# Antibody Fv variants against a DUF503 domain-containing protein

The target was a DUF503 domain-containing protein from Actinomycetota.

Target sequence: MPAFVCLIEVRLHLNDSHDLKGKRKLLHSLKAQLRQRFGASVAEVDGHDTWQRTTLVCALVGGGDVGRRADDLERHVEARCPDGCIFERDLLSLADIRG

Starting Fv, with heavy (H:) and light (L:) chains each numbered sequentially: VH: EVQLVQSGAEVKKPGSSVKVSCKASGGTFRNYAISWVRQAPGQGLEWMGGIMPLFGPINYAQKFQGRVTITADESTSTAYMELSSLRSEDTAVYYCARAGKGRSSSFASWGQGTLVTVSS VL: NFMLTQPHSVSESPGKTVTISCTRSSGGIFGDGVYWYQQRPGSAPTTVIYRDDKRASGVPDRFSGSIDSSSNSASLTISGLKTEDEADYYCQSSSLIKRVIVFGGGTKLTVL

The predicted pose of the binder on its target:
């Protein structure tokens, strides 16, 4: 079975965050959960113009189960972002990455 | 459940601009992506770009980069697509489409379409 | 960008089954999901399948979608064909990295 990299872009609205310190606290906890629970590599990309909005990029490496793991990760995030989160995903083989 | 109603047909001259509206009703506007898709006569569907009202513009297809502007007005639950420097090959039916929950790349609901005719 | 390749046309008799293929040229077919749209002449598209295999509201269960990761393709299957199924069918997929949404070229279904 071929190996894949699944990239997941997560756009979040953080209603409970009222300042940058609160935003950082919530995001730090979420990123730790994604790493520990799903084995994801996670990077934060700056939010557009507000501290209440942010983008995370997650990567999962695996075989045939990577799609299901991505679904589980998205469900976990959605449960913690009831006001709005949007997910986009790519699934890439080694050949896709080499181009 | 969500209804998308677009503005009426337009006839334009080459070099001018058109702005098509897409009013959403029957659901939350700010949390869903809206895309614009066009279809030239006898041709297939072509994605132009999209917006997530809560998060801002998604992207514009490279073919339209520099000529297309997509905006949203949450207070009226309306998205807009403006295409500038019109040419005869821009004659098409322009659709808005709203994504399903949690996605920007799906289309769950479609507007009725707006015919834009570009002729001299 | 990637391409989605569909047959130009397919035809079959009422009561029979037809399958319309959609092959993605690069990137995984089941990443963000494959969507299928029906468009009757003179009408806006309507969604029939979302996220690979899920039927949109009001779509009869004789419409089904599937993914074959080994061939990097999706399929729309319509059983018990009716004359009202005569339409153009488009598949759609996306790429996060390229930030694009791509439609297949469309398949004209004729019910003879």
């Amino acid at each position: 079975m071929p190996a894949f990299v699944c990239l997941i872009e997560v756009r979040l609205h953080l209603n409970d965050s009222h300042d940058l310190k609160g935003k950082r606290k919530l995001l730090h906890s979420l990123k730790a959960q994604l790493r520990q629970r799903f084995g994801a590599s996670v990077a934060e990309v700056d939010g557009h113009d507000t501290w209440q909005r942010t983008t995370l990029v997650c990567a999962l490496v695996g075989g045939g189960d990577v799609g299901r793991r991505a679904d589980d990760l998205e469900r976990h995030v959605e449960a913690r972002c009831p006001d709005g989160c949007i997910f986009e995903r790519d699934l890439l083989s080694l050949a896709d990455i080499r181009g | 459940e969500v209804q998308l109603v677009q503005s009426g047909a337009e006839v334009k001259k080459p070099g001018s601009s058109v702005k098509v509206s897409c009013k959403a009703s029957g659901g939350t506007f700010r949390n869903y992506a809206i895309s614009w898709v066009r279809q030239a006569p006898g041709q297939g569907l072509e994605w132009m770009g999209g917006i997530m009202p809560l998060f801002g513009p998604i992207n514009y297809a490279q073919k339209f980069q520099g000529r297309v502007t997509i905006t949203a007005d949450e207070s009226t639950s309306t998205a807009y697509m403006e295409l500038s420097s019109l040419r005869s090959e821009d004659t098409a039916v322009y659709y808005c489409a709203r994504a399903g929950k949690g996605r920007s790349s799906s289309f769950a609901s479609w507007g009725q379409g707006t015919l834009v005719t570009v002729s001299s | 960008n990637f391409m989605l390749t569909q047959p130009h046309s397919v035809s079959e008799s009422p009561g029979k089954t037809v399958t319309i293929s959609c092959t993605r040229s690069s990137g995984g077919i089941f990443g963000d999901g494959v969507y299928w749209y029906q468009q009757r002449p003179g009408s806006a598209p309507t969604t029939v399948i979302y996220r690979d295999d899920k039927r949109a509201s009001g779509v009869p269960d004789r419409f089904s979608g599937s993914i074959d990761s080994s061939s990097n393709s999706a399929s729309l299957t319509i059983s018990g064909l009716k004359t009202e199924d005569e339409a153009d069918y488009y598949c759609q997929s996306s790429s996060l990295i390229k930030r694009v949404i791509v439609f297949g070229g469309g398949t004209k279904l004729t019910v003879l």

All structures and binding effects described here were computed, not measured.

## Candidate 1

H:p.Ser104Gly removed a CDR-H3 side chain that hydrogen-bonded to and rested against target Glu88. Taken on its own, the replacement was predicted to disfavor binding, and the starting Fv remained the working design. No reliable pose emerged. Losing the hydroxyl and loosening the loop may both have contributed.

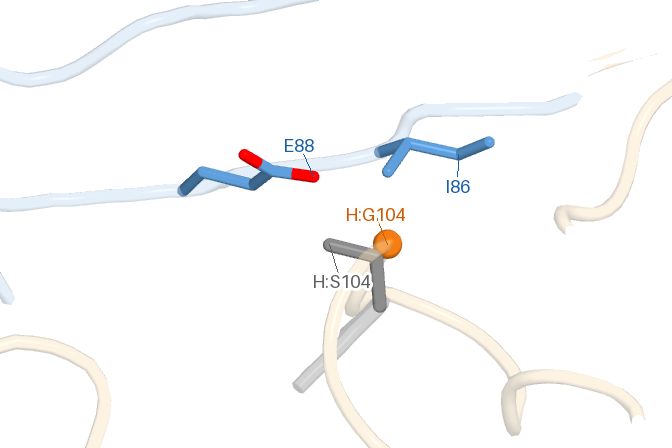
H:p.Ser104Gly, with the old side chain in gray, the new residue in orange, and target Ile86 and Glu88 in blue. Only one of the repeated predictions is pictured each time, with dashes for its possible hydrogen bonds; the description keeps to bonds found in a majority of the models.

## Candidate 2

H:p.Arg103Pro replaced a CDR-H3 arginine that formed a salt bridge with target Glu74 and hydrogen-bonded to the target Phe87 backbone, close to the like-charged target Arg89. Computationally, this candidate bound less favorably than the working design and was set aside. It could not be placed confidently. Proline lacks arginine's charge and hydrogen-bond donors, and its ring may have distorted the loop.

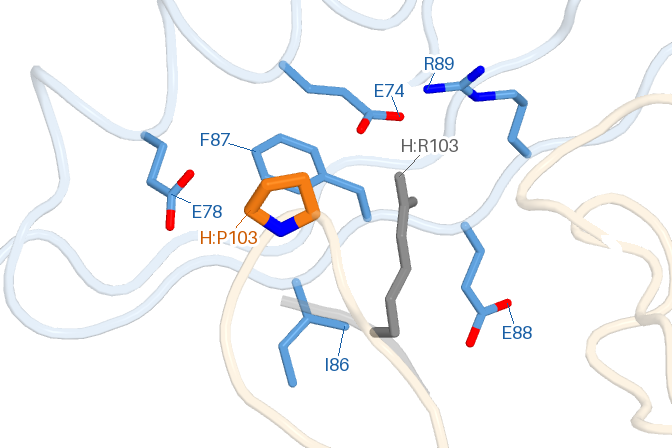
H:p.Arg103Pro superimposed on the earlier pose, with target Glu74, Phe87 and Arg89.

## Candidate 3

L:p.Arg99Tyr altered a CDR-L3 arginine that paired with target Glu9 while lying near target Arg11. The variant behaved as a compromised binder in the prediction and was dropped. Its pose was uncertain, but the salt bridge was probably worth more than any relief from charge repulsion.

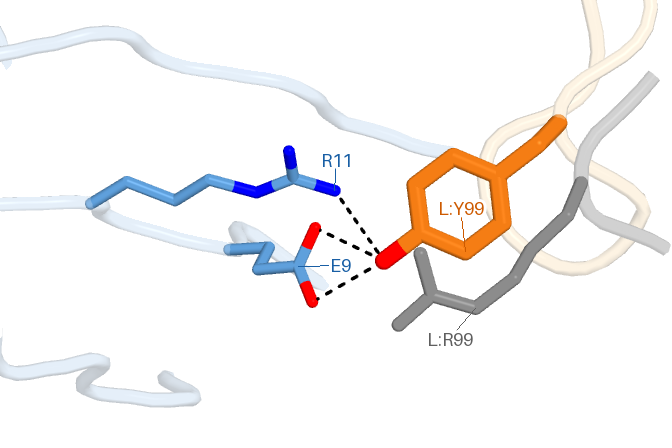
L:p.Arg99Tyr with target Glu9 and Arg11.

## Candidate 4

L:p.Asp32Asn neutralized a CDR-L1 residue lying against target Arg89. By itself, it appeared binding-neutral in the model and was not retained. The asparagine hydrogen-bonded to the target Leu91 backbone, while H:Ser104 and H:Ser105 gained hydrogen bonds to target Glu88. These gains may have merely offset the loss of a negative charge beside the arginine.

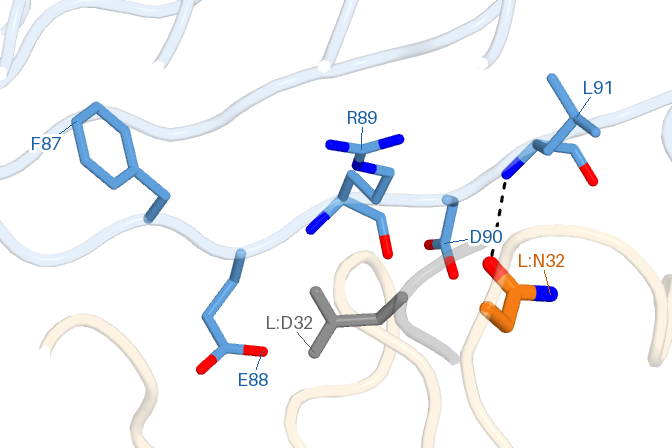
L:p.Asp32Asn with target Glu88, Arg89 and Leu91.

## Candidate 5

L:p.Ser95Asn enlarged a CDR-L3 residue that only grazed target Asp90. Computed binding was poorer than that of the working design, so serine stayed. No dependable pose was available to explain this, although the larger amide may have fitted the loop poorly.

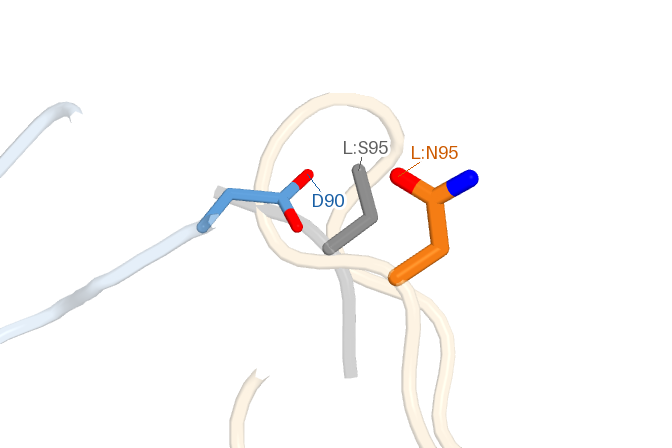
L:p.Ser95Asn with target Asp90.

## Candidate 6

H:p.Leu54His + H:p.Ile58Val changed CDR-H2. The leucine lay against target His13 and hydrogen-bonded through its backbone to target Arg53, whereas the isoleucine scarcely reached target Glu88. The variant was predicted to be an improved binder and became the working design.

H:His54 kept both contacts, and H:Val58 had no persistent partner. H:Phe55 exchanged contact with target Arg53 for target Gly84, and L:Asp32 gained hydrogen bonds to the target Arg89 backbone. A subtle resettling of the interface may explain the gain, which this comparison could not assign to either replacement.

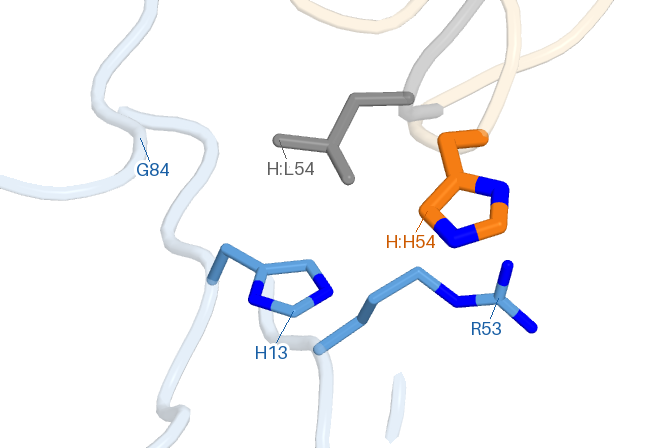
H:p.Leu54His with target His13, Arg53 and Gly84.

## Candidate 7

H:p.Phe55Leu + L:p.Leu96Asn changed both chains. The CDR-H2 phenylalanine covered target Arg11, Leu12, His13, Gly84 and Ile86. The CDR-L3 leucine lay across target Glu9, Glu88, Arg89 and Asp90, with a backbone hydrogen bond to the last. Taken together, the replacements were predicted to disfavor binding, and neither was kept. The complex could not be modelled reliably. Both reduced the nonpolar surface available to cover the target's strands, a plausible cause, but their effects were not separated.

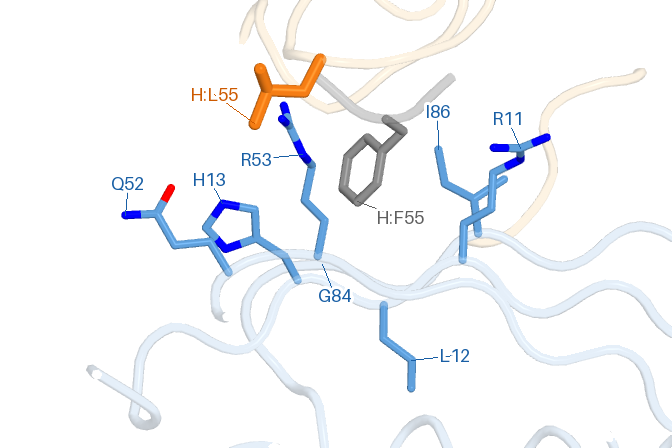
H:p.Phe55Leu superimposed on the earlier pose, with target Arg11, Leu12, His13, Gly84 and Ile86.

## Candidate 8

L:p.Phe30Gly removed a CDR-L1 ring that rested on target Leu91. Computationally, this candidate bound more favorably than the working design and took its place. Glycine only brushed that leucine. L:Asp32 gained packing against target Arg89 but lost their backbone-to-backbone hydrogen bond, and H:Arg103 lost its bond to the target Phe87 backbone. These contacts did not explain the improvement; glycine may have allowed a less strained loop.

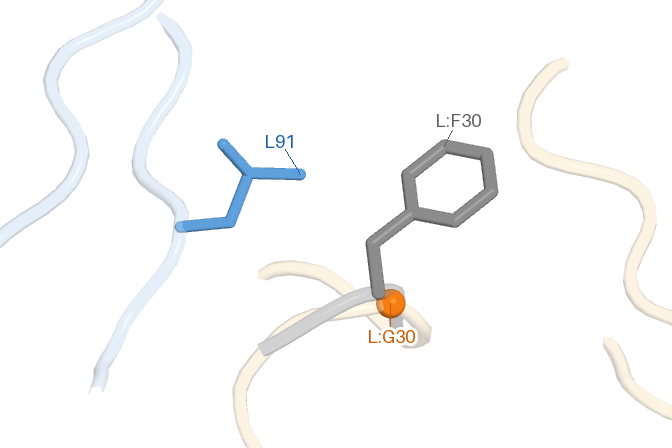
L:p.Phe30Gly with target Leu91.

## Candidate 9

H:p.Pro57Val replaced a CDR-H2 proline in marginal contact with target Arg11. The variant behaved as an improved binder in the model and was carried forward. Valine packed against the arginine, suggesting that its branched side chain better reached that residue's long aliphatic stem. H:Asn31 and H:Ser104 gained packing against target Gly84 and Glu88, respectively, and the H:His54 backbone again bonded to target Arg53. L:Asp32 lost contact with target Glu88.

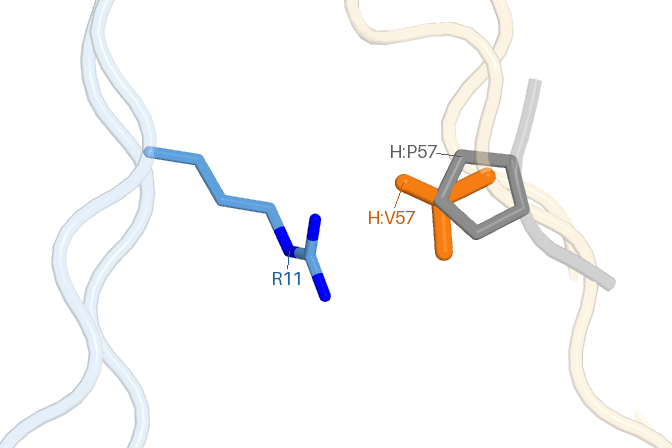
H:p.Pro57Val with target Arg11.

## Candidate 10

L:p.Arg99Trp replaced the CDR-L3 arginine, which now formed salt bridges with both target Glu9 and Glu88, still near target Arg11. Taken alone, it was predicted to disfavor binding strongly and was discarded. No trustworthy pose resulted. Together with the tyrosine result, this suggested that a bulky, neutral ring could not substitute for a flexible cation beside these carboxylates.

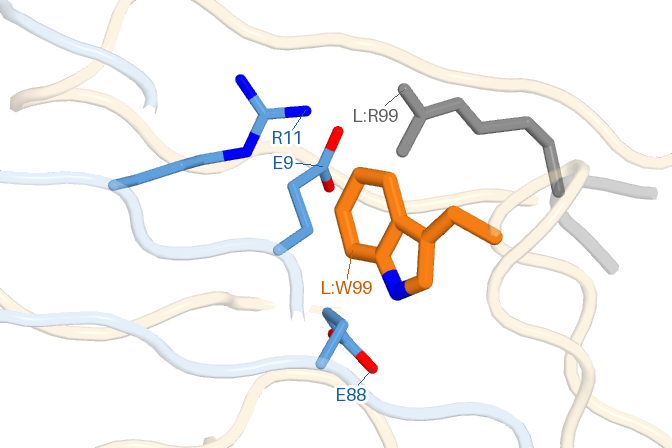
L:p.Arg99Trp with target Glu9, Arg11 and Glu88.

## Candidate 11

L:p.Gly27Lys added a long, positive side chain where CDR-L1 lightly touched target Leu91 and Asp96. Computed binding compared unfavorably with the working design, which was retained. Lysine lay against target Asp96 without forming a salt bridge. Meanwhile, L:Gly28 lost its backbone hydrogen bond with target Leu91, and L:Ile97 lost packing against target Asp90. Accommodating lysine probably disturbed the fit along this strand.

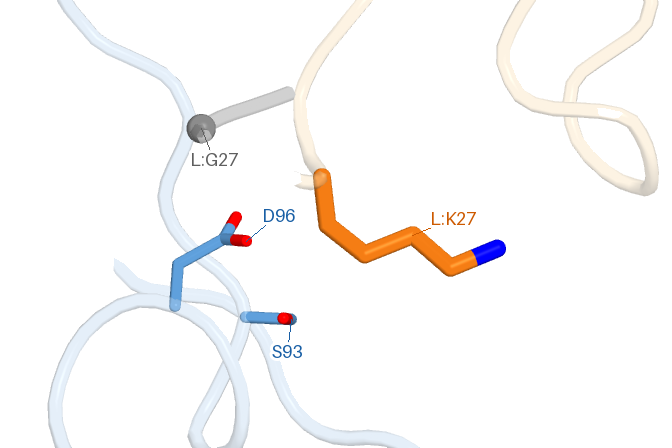
L:p.Gly27Lys with target Ser93 and Asp96.

## Candidate 12

H:p.Gly102Val added bulk to a CDR-H3 residue whose backbone hydrogen-bonded to that of target Phe87. The variant was predicted to be equivalent to the working design and was not adopted. Valine preserved the bond and contacted target Glu78 and Phe87, while H:Phe55 picked up contact with target Gly84. There was apparently room for a side chain, but the extra packing brought no net benefit.

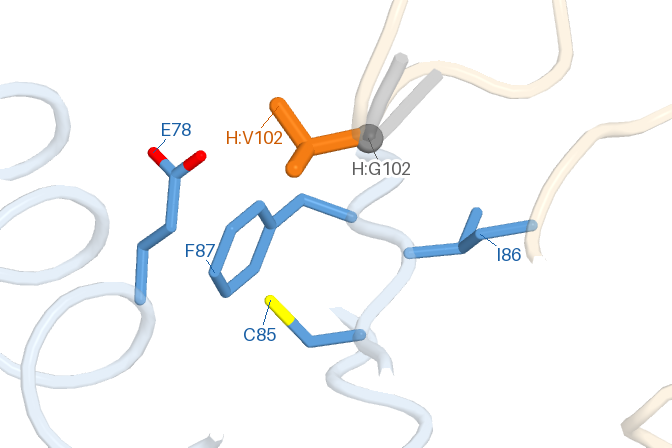
H:p.Gly102Val with target Glu78 and Phe87.

## Candidate 13

H:p.His54Asn replaced the CDR-H2 histidine, which by now both touched and hydrogen-bonded to target His13, with its backbone bonded to target Arg53. On its own, the replacement appeared binding-neutral in the prediction, and histidine stayed. Asparagine kept the packing and backbone bond but not the hydrogen bond to target His13, and H:Asn31 lost its contacts with target Asp83 and Gly84. The lost interactions probably contributed little.

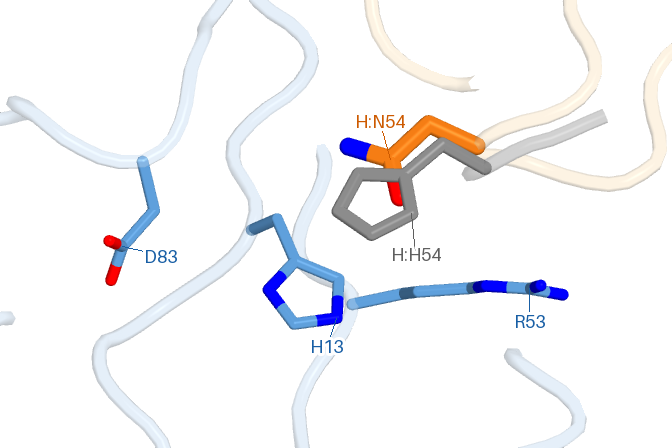
H:p.His54Asn with target His13, Arg53 and Asp83.

## Candidate 14

L:p.Ser94Tyr introduced an aromatic ring where CDR-L3 just reached target Asp90. Computationally, this candidate bound less favorably than the working design and was dropped. Tyrosine packed against and hydrogen-bonded to target Glu88, but L:Ile97 lost packing against target Asp90, as did H:Asn31 against target Gly84. Making room for the ring may have cost more than its contacts returned.

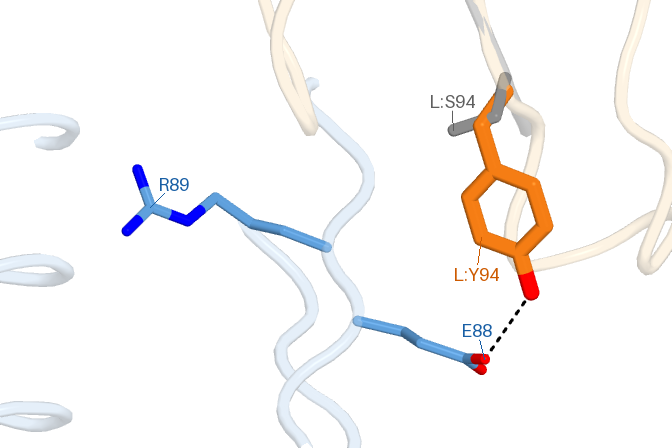
L:p.Ser94Tyr with target Glu88 and Arg89.

## Candidate 15

H:p.His54Leu put the starting residue in place of the histidine that engaged target His13 and Arg53. The variant behaved as an improved binder in the prediction and became the working design. Leucine retained the packing and backbone bond, although the hydrogen bond to target His13 and the contact of H:Asn31 with target Gly84 disappeared. Since histidine and asparagine had fared alike, leucine may have benefited from being easier to bury than either polar residue. This also suggested that the gain in candidate 6 came from H:Val58, although that replacement was never isolated and the background had changed.

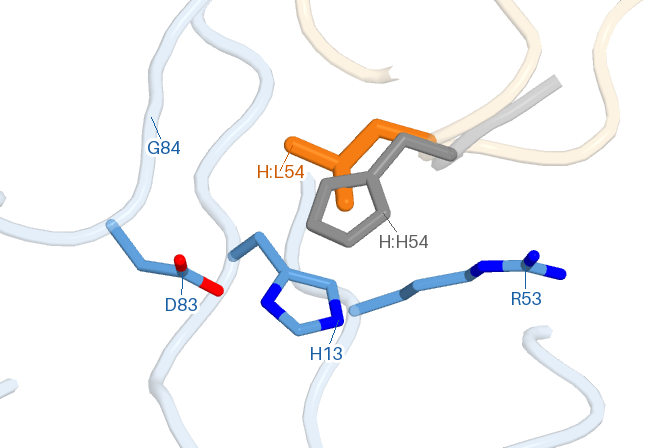
H:p.His54Leu with target His13, Arg53, Asp83 and Gly84.

## Final design and target preferences

Candidate 15 was the best overall, with predicted binding far better than that of the starting Fv. It carried H:p.Pro57Val + H:p.Ile58Val + L:p.Phe30Gly, and its interface was modelled with confidence.

Final sequence: VH: EVQLVQSGAEVKKPGSSVKVSCKASGGTFRNYAISWVRQAPGQGLEWMGGIMPLFGVVNYAQKFQGRVTITADESTSTAYMELSSLRSEDTAVYYCARAGKGRSSSFASWGQGTLVTVSS VL: NFMLTQPHSVSESPGKTVTISCTRSSGGIGGDGVYWYQQRPGSAPTTVIYRDDKRASGVPDRFSGSIDSSSNSASLTISGLKTEDEADYYCQSSSLIKRVIVFGGGTKLTVL

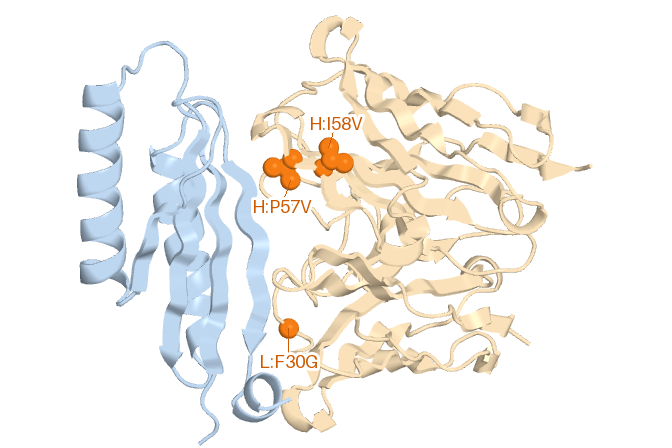
The final complex, with the target in pale blue, the binder in pale orange, and side chains differing from the start as orange spheres.

The predictions favored a binder that followed the target strand from Phe87 to Leu91, with backbone hydrogen bonds from H:Gly102 and L:Gly28. Nonpolar side chains covered the strands: H:Met52, H:Leu54, H:Phe55 and H:Val57 around target Arg11, His13 and Ile86, and L:Leu96 and L:Ile97 around target Leu7 and Asp90.

They also favored arginine at L:99 and H:103, facing target Glu9 and Glu74 despite nearby positive charges, and small hydroxyl side chains at H:104 and L:95, facing target Glu88 and Asp90. Salt bridges from H:Arg30 to target Asp83 and from L:Arg51 to target Asp71 were present but untested. Glycine was preferred to phenylalanine at L:30.

The predictions disfavored aromatic residues at L:99, proline at H:103, glycine at H:104, the larger residues tried at L:27, L:94 and L:95, and the joint loss of H:Phe55 and L:Leu96. Preserving the salt bridges and the fit along the strands appeared to matter more than adding contacts.